# An antibody Fv against bacterial methylmalonyl-CoA epimerase

The target is a bacterial methylmalonyl-CoA epimerase, the enzyme that interconverts the two epimers of methylmalonyl-CoA. The modelled site is a lysine-rich surface formed mostly by helices and loops.

Target sequence: MMELKKIDHIGIAVSDLDSAKRFYTSALGLKVEREETLQGMRIAFIPVGGVNLELIQSDTEEGVIAKFIAKRGEGVHHIAYEVADVSAALDELKAQGVKLVDEVPRAGAHGTEVAFVHPKSSYGVLSELVGRKQGG

Starting Fv: VH: EVQLVESGGGLVQPGGSLRLSCAASGFTFPVSESHWVRQAPGKGLEWLGEILPELDYEDYADSVKGRFTISADTSKNTAYLQMNSLRAEDTAVYYCARDNSKINSFGIEYWGQGTLVTVSS VL: DIQMTQSPSSLSASVGDRVTITCRASQDISSKLAWYQQKPGKAPKLLIYSASTLASGVPSRFSGSGSGTDFTLTISSLQPEDFATYYCQQGFSNSGTFGQGTKVEIK

Predicted starting complex, target first:
């Protein structure tokens, strides 16, 4: 049985990261904990009650975030769920006939393992499974 | 109106390659996969593969995996089927298609007219 | 691999007849099944999606039912334009397997 621990983060696709950060910091009173650049994306991490909001801007027109915005506009890109074992979770989902974007885990931010569920199976919301290392 | 137009079919020798194109127009759907389906003369329909470019997602039927590649140019709203190492059994009418616009539903609603590929010496 | 078996492979019917075509999946596919009509020389046309929902513009004499492994396409009163080959397709696995087809012919 797959065991979801919690919502790990919500990824939000934005065209202009600096402007989007100002909304979350100035209007909502939140704080950006850190920013990173990963694989051509700038990501701002905003923790809220144990869940990170991740504001994601693509640095290129060729990235998945840029393609998402071109097709669907700015907004929630994905919701990520922490699981103990991404590979085991994928096996359970495959057995149930859930359509997967990633059939095997791949590397994610901060040394995580990640895999995406196809939005045709998850009511139009791109869903991510995240496996985090024990420690830190 | 929604329209799909295939092109690039023709006669090719065994072992050869051919690239099919599928130009799409009139699509405003938020999640819409492009599909390729073929039909050998006098036979049924065979799904070949699909692509959703905004997720870098593609998948293939076992019968063509490793030989066929689906790609897309979103700026031209065009999908492609690259066929390599062609065999006589690949002779068929090739259709491009798009799924329906409804999330959490299943059905391939939009189809092109088909283009004939003949693999013969 | 999910195999889709249609029955019958062909049938002869008259205008006005009630026609029933079945499709059986080799495993539970929930409601992830579509039905298509194909006339000679033409592309397939979607009739039913998600097992039971009529596609836009499809006459109400067509209906689909079933879930799990057994599915039925019914034509309540066959019309001259309904003589065609009908296919089911599963959408449960990524590979989208079609049934072998059922040819409906004029008797």
């Amino acid at each position: 049985m797959m065991e979801l621990k919690k919502i790990d983060h919500i990824g939000i696709a934005v065209s202009d990261l600096d402007s989007a950060k100002r909304f979350y910091t100035s209007a909502l009173g939140l704080k950006v904990e850190r920013e990173e650049t990963l694989q051509g994306m700038r990501i701002a991490f905003i923790p809220v009650g144990g869940v990170n909001l991740e504001l994601i801007q693509s640095d290129t027109e060729e990235g998945v975030i840029a393609k998402f915005i071109a097709k669907r506009g700015e907004g929630v890109h994905h919701i990520a769920y922490e699981v103990a074992d991404v590979s085991a979770a994928l096996d359970e989902l495959k057995a149930q006939g859930v359509k997967l974007v990633d059939e095997v885990p791949r590397a994610g931010a901060h040394g995580t393992e990640v895999a995406f569920v196809h939005p045709k199976s998850s009511y139009g919301v791109l869903s991510e499974l995240v496996g985090r290392k024990q420690g830190g | 109106e929604v329209q799909l137009v295939e092109s690039g079919g023709g006669l090719v020798q065994p072992g050869g390659s051919l690239r099919l194109s599928c130009a799409a127009s009139g699509f405003t759907f938020p999640v819409s996969e492009s599909h390729w389906v073929r039909q050998a003369p006098g036979k049924g329909l065979e799904w070949l593969g699909e692509i959703l470019p905004e997720l870098d997602y593609e998948d293939y039927a076992d019968s063509v995996k490793g030989r066929f590649t689906i790609s897309a140019d979103t700026s031209k709203n065009t999908a492609y089927l690259q066929m390599n190492s062609l065999r006589a059994e690949d002779t068929a009418v090739y259709y491009c298609a798009r799924d329906n616009s409804k999330i959490n539903s299943f059905g391939i609603e939009y189809w092109g007219q088909g283009t004939l590929v003949t693999v013969s010496s | 691999d999910i195999q889709m078996t249609q029955s019958p492979s062909s049938l002869s019917a008259s205008v006005g007849d009630r026609v029933t075509i079945t499709c059986r999946a080799s495993q539970d596919i929930s409601s992830k099944l579509a039905w298509y009509q194909q006339k000679p020389g033409k592309a397939p046309k979607l009739l039913i999606y998600s097992a039971s929902t009529l596609a836009s513009g499809v006459p109400s004499r067509f209906s689909g039912s079933g879930s799990g492994t057994d599915f039925t396409l019914t034509i309540s009163s066959l019309q001259p334009e309904d003589f065609a080959t009908y296919y089911c397709q599963q959408g449960f696995s990524n590979s989208g397997t079609f049934g072998q087809g059922t040819k409906v012919e004029i008797k």

All structures here are computed, and the effect of each swap is inferred from a prediction of the interface, not measured. Numbering runs sequentially along each chain, without an antibody scheme. Binder residues are marked VH or VL, and unmarked residues belong to the target. Each mutant is compared with the parent, the best design up to that point.

## CDR-H3, CDR-H2 and CDR-L3

The first mutant swaps VH Phe106 to Met in CDR-H3. The starting Fv cannot be placed reliably on the target, so its contacts are unknown. The mutant ranks lower. Its placement is also uncertain, leaving no structural explanation for why a flexible chain does worse than the ring.

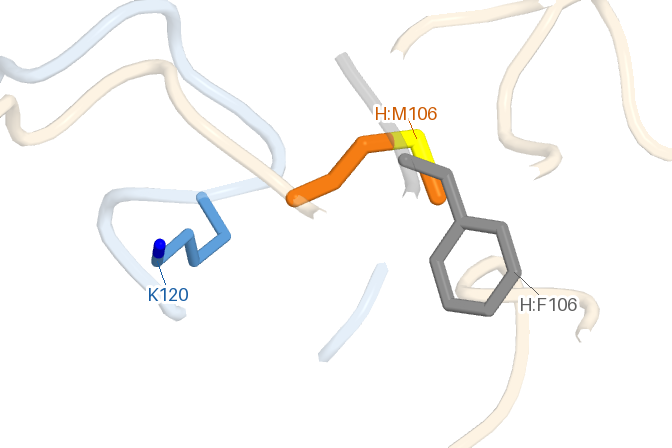
VH Phe106 to Met near Lys120, with the old side chain in gray, the new one in orange and the target in blue. Each close-up shows one of several predicted models, with close polar atoms joined by dashes; some don't hold up in repeat predictions, and the text doesn't count them.

In CDR-H2, VH Asp56 to Ile replaces an acid of unknown contacts with a branched hydrocarbon. Predicted affinity decreases, and no dependable pose emerges to show why.

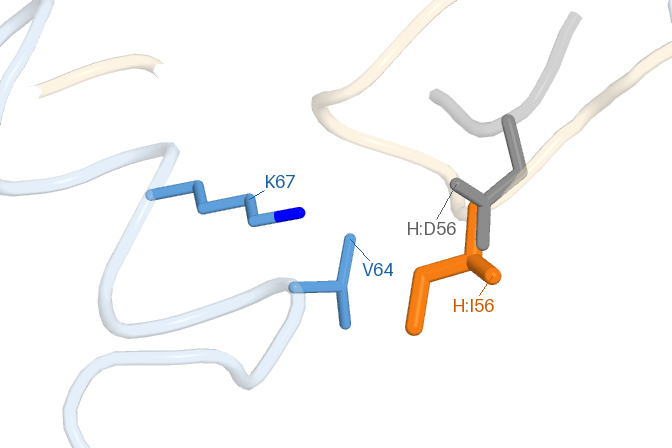
VH Asp56 to Ile, with target Val64 and Lys67.

VL Phe92 to Tyr adds a hydroxyl to a CDR-L3 ring whose partners are likewise undefined. The swap is predicted to weaken binding, and the complex stays too uncertain to interpret.

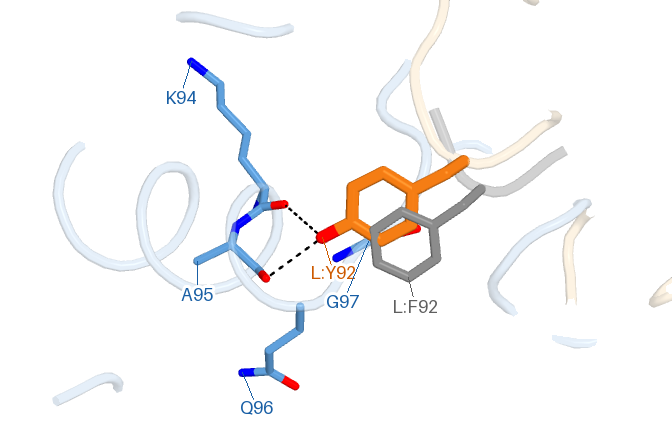
VL Phe92 to Tyr, with target Lys94, Ala95, Gln96 and Gly97.

The next mutant combines VH Tyr57 to Glu with VH Asn104 to Asp, adding negative charge at positions with no established contacts. It ranks lower. The pose is unresolved, and neither swap can be blamed separately.

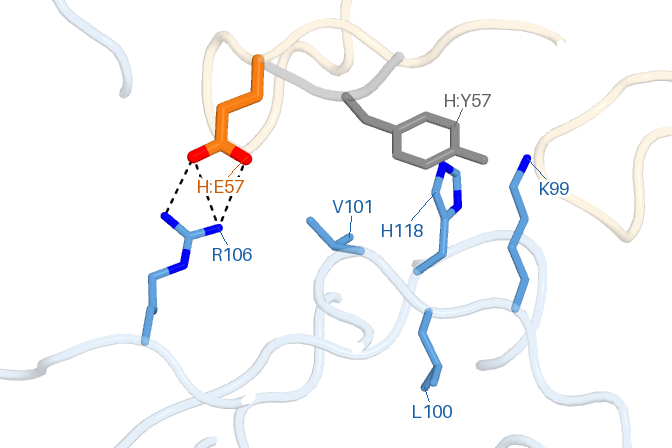
VH Tyr57 to Glu, with target Lys99, Val101 and His118.

VH Leu55 to Ile moves the branch point of a hydrophobic CDR-H2 side chain, again with no known contacts beforehand. Predicted affinity rises, and this mutant becomes the parent. The Fv now has a credible pose, with VH Ile55 against Pro119 and Leu126. Since the two residues are isomers, the gain probably comes from shape: branching nearer the backbone may fit this nonpolar patch better or steady the loop.

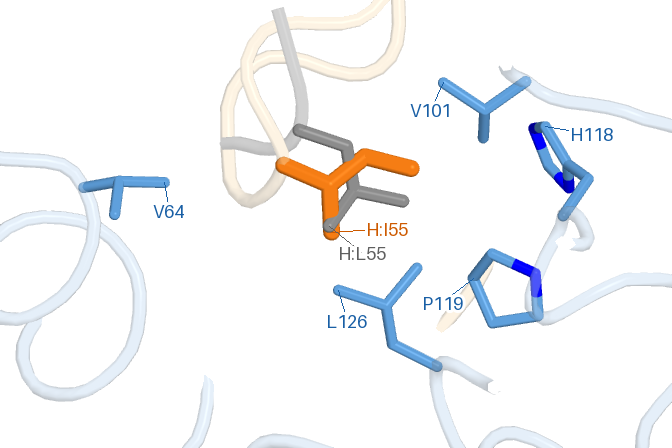
VH Leu55 to Ile, with target Val101, His118, Pro119 and Leu126.

## Around Lys99, His118 and Tyr123

VH Tyr57 to Glu is now made alone. In the parent, the ring lies against Lys99, Val101 and His118. Predicted affinity falls sharply, and the Fv loses its defined placement. A nearby lysine might seem to invite an acid, but glutamate probably cannot replace the broad surface that the ring offers these side chains.

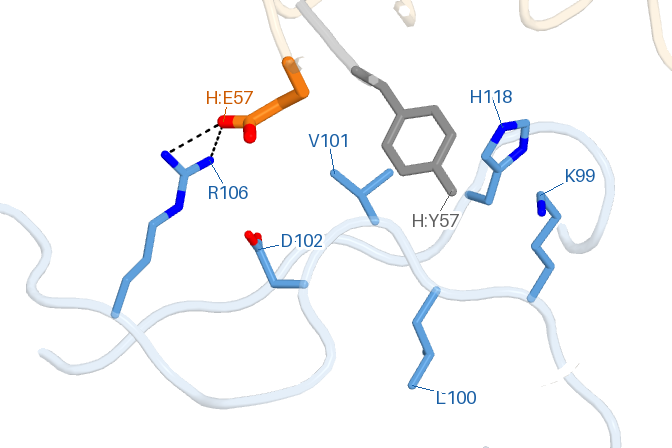
VH Tyr57 to Glu, with target Lys99, Val101, Asp102 and His118.

VH Asn104 to His changes a CDR-H3 residue that only grazes Lys120. The mutant ranks about level with the parent and is not kept. The histidine rests against Tyr123 and hydrogen-bonds to it, and VH Ile103 reaches Lys120, while VL Phe92 loses contact with Lys94. These changes may offset one another.

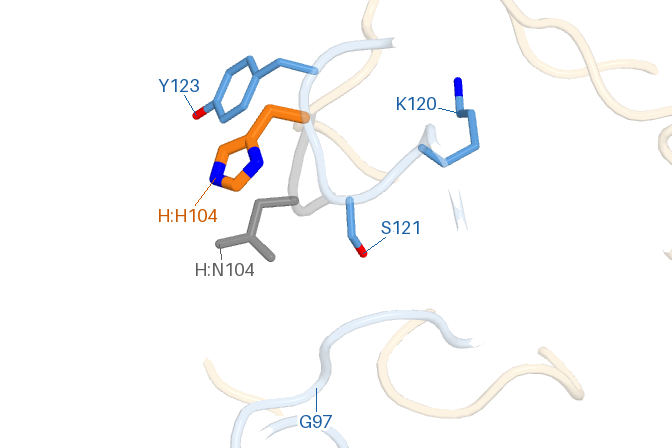
VH Asn104 to His, with target Gly97, Lys120, Ser121 and Tyr123.

VH Glu50 to Asp and VH Tyr57 to Val together shorten the acid that forms a salt bridge with Lys99 and remove the ring covering Lys99, Val101 and His118. The pair is predicted to impair binding severely. No reliable pose remains. Losing the ring could be enough, given the earlier glutamate result, but the share of each swap is unknown.

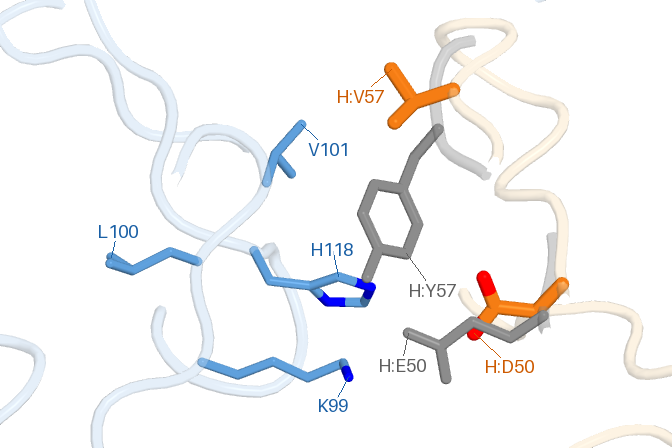
VH Glu50 to Asp and VH Tyr57 to Val, with target Lys99, Leu100, Val101 and His118.

## CDR-H1 and CDR-L3

VH Glu33 to Asp shortens an acid that pairs with Lys99 and both touches and hydrogen-bonds to His118. The swap is predicted to strengthen binding and is carried forward. The aspartate keeps only the hydrogen bond. Elsewhere, Arg72 gains a hydrogen bond to the VH Pro30 backbone and a salt bridge with VH Glu54, while VH Asp99 trades its salt bridge to Lys120 for simple packing. The shorter chain may let the loops settle more favorably, outweighing the lost ion pairs.

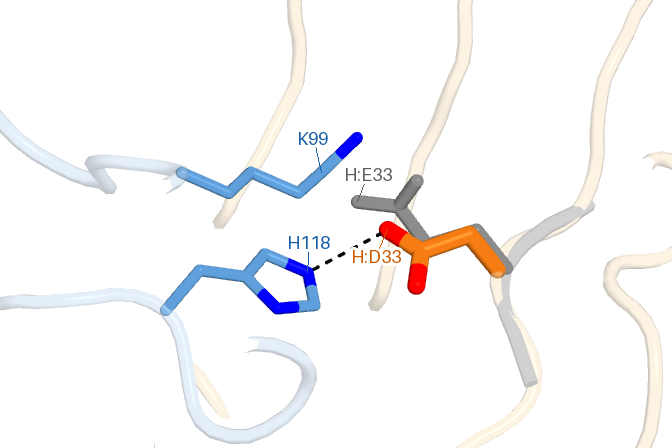
VH Glu33 to Asp, with target Lys99 and His118.

The next mutant pairs VH Val31 to Tyr with VL Ser93 to Gly. The valine sits against Pro119 and Lys120, while the serine has no consistent partner. Predicted affinity increases, and both swaps pass into the parent.

VH Tyr31 now spans Arg72, Pro119 and Gly124, and VL Gly93 forms a main-chain hydrogen bond with the Gly97 backbone. VH Ile55 also reaches His118 and VL Asn94 meets Lys99, although the recently gained polar links to Arg72 disappear. The larger ring may cover more surface, and glycine may let CDR-L3 approach more closely, but neither can be credited alone.

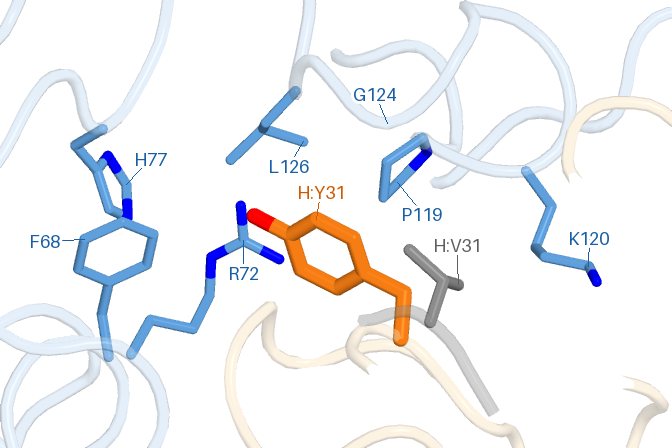
VH Val31 to Tyr, with target Arg72, Pro119, Lys120 and Gly124.

## CDR-H3 beside Lys120 and Tyr123

VH Asn104 to His returns in this parent, where the asparagine contacts and hydrogen-bonds to Tyr123, and its backbone bonds to that of Lys120. Predicted affinity is essentially unchanged, so the parent stays. Histidine keeps the Tyr123 packing without the hydrogen bonds. A new bond from the VH Ile103 backbone to Lys120 may compensate.

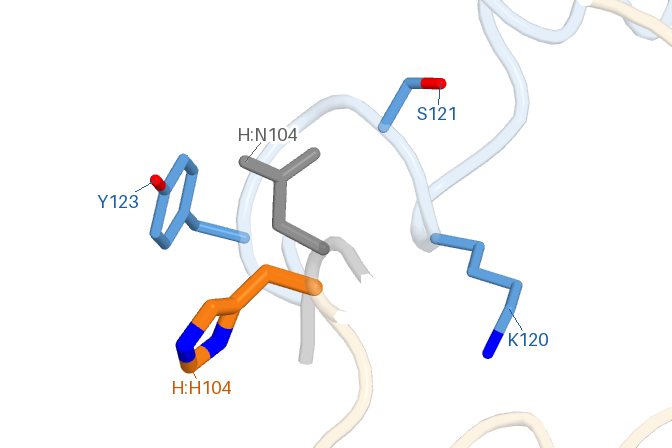
VH Asn104 to His, with target Lys120, Ser121 and Tyr123.

VH Asn104 to His is then combined with VL Ala55 to Asp. The asparagine starts with the same contacts, and the CDR-L2 alanine has no lasting ones. This mutant also ranks alongside the parent and is set aside. The histidine again just leans on Tyr123, and the aspartate does not engage the target, which may be why its charge is tolerated.

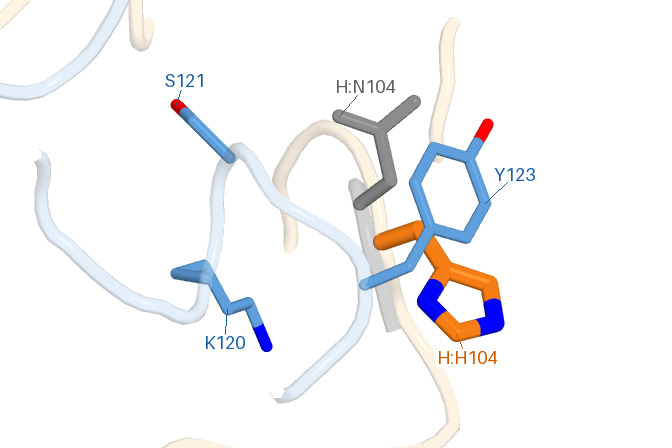
VH Asn104 to His in the double mutant, with target Lys120, Ser121 and Tyr123.

## The loop from Gly97 to Glu103

VL Gly93 to Tyr puts a large ring on the residue whose backbone bonds to Gly97. Predicted affinity falls. The tyrosine touches Lys94, Leu100 and Glu103 and hydrogen-bonds to the last, but the main-chain bond is gone. VL Asn94 also leaves Lys99, and VH Asp59 ends up near the similarly charged Glu103. The added side-chain contacts apparently do not repay the loss of backbone fit and the possible repulsion.

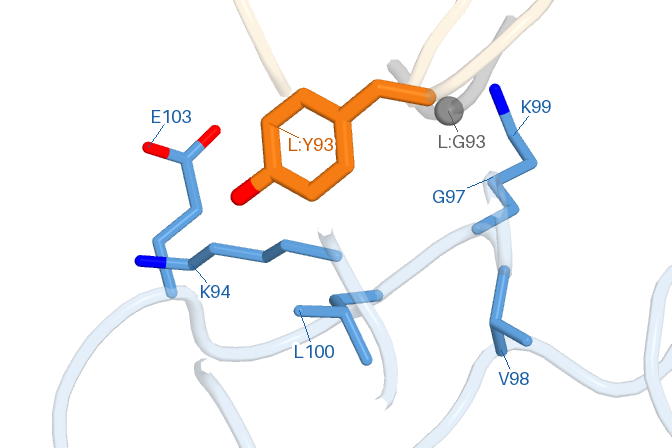
VL Gly93 to Tyr, with target Lys94, Gly97, Leu100 and Glu103.

VH Glu50 to Trp replaces the acid paired with Lys99 by a bulky, neutral ring. The swap is predicted to weaken binding greatly. Tryptophan lies against the lysine, VH Asp33 takes over the salt bridge, and VH Glu54 loses contact with Lys67. The substitute ion pair seems insufficient, suggesting that the position of the charge matters, that the ring is too large, or both.

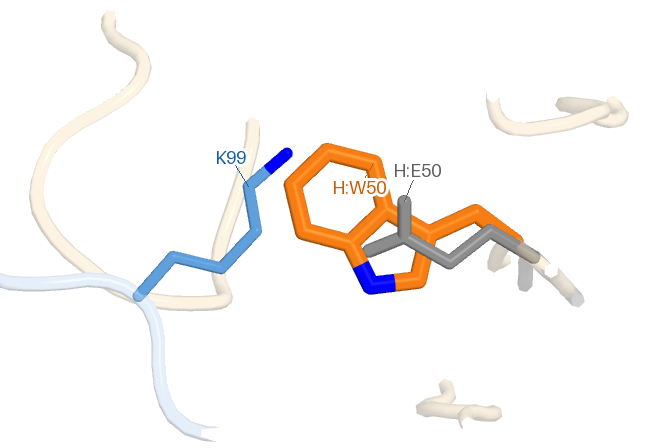
VH Glu50 to Trp, with target Lys99.

## CDR-H3 away from the target

VH Ser101 to Glu adds charge where the serine makes no persistent contact. Predicted affinity holds about steady, and the parent is retained. The glutamate finds no target partner either, which probably explains the indifference.

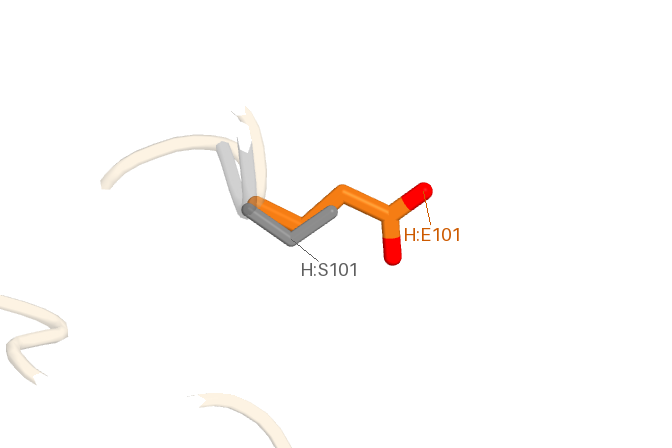
VH Ser101 to Glu, with no target residue close enough to be drawn.

## The whole interface

The best design carries VH Val31 to Tyr, VH Glu33 to Asp, VH Leu55 to Ile and VL Ser93 to Gly. It ranks far higher than the starting Fv, though its interface is predicted with only moderate confidence.

Final Fv: VH: EVQLVESGGGLVQPGGSLRLSCAASGFTFPYSDSHWVRQAPGKGLEWLGEILPEIDYEDYADSVKGRFTISADTSKNTAYLQMNSLRAEDTAVYYCARDNSKINSFGIEYWGQGTLVTVSS VL: DIQMTQSPSSLSASVGDRVTITCRASQDISSKLAWYQQKPGKAPKLLIYSASTLASGVPSRFSGSGSGTDFTLTISSLQPEDFATYYCQQGFGNSGTFGQGTKVEIK

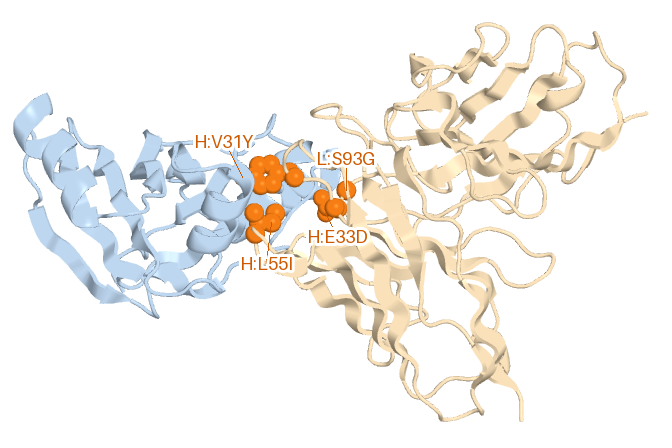
The final complex, with the target in pale blue, the Fv in pale orange and the side chains that differ from the start as orange spheres.

The predictions favor hydrophobic and aromatic cover around His118 and Pro119. VH Ile55 supplies a branched aliphatic chain against both residues, along with Val101 and Leu126. VH Tyr57 lays a ring across Lys99, Val101 and His118. VH Tyr31 extends the cover toward Arg72, although its benefit is seen only together with VL Gly93. Acids are favored in particular places: glutamate at VH 50 for Lys99, and the shorter aspartate at VH 33 for His118.

Much of the remaining interface runs through backbone. The main chain of VH Asn100, VH Lys102 and VH Asn104 bonds to Lys120, and either asparagine or histidine at VH 104 serves beside Tyr123. In CDR-L3, VL Gly93 meets Gly97, flanked by VL Phe92 against Ala95 through Gly97 and by VL Asn94, which bonds to Glu103 and the Leu100 backbone.

The predictions argue against replacing the ring at VH 57 with an acid, exchanging the acid at VH 50 for a bulky ring, or putting a large side chain at VL 93. Despite the site's many lysines, adding negative charge where it has no partner brings no predicted gain.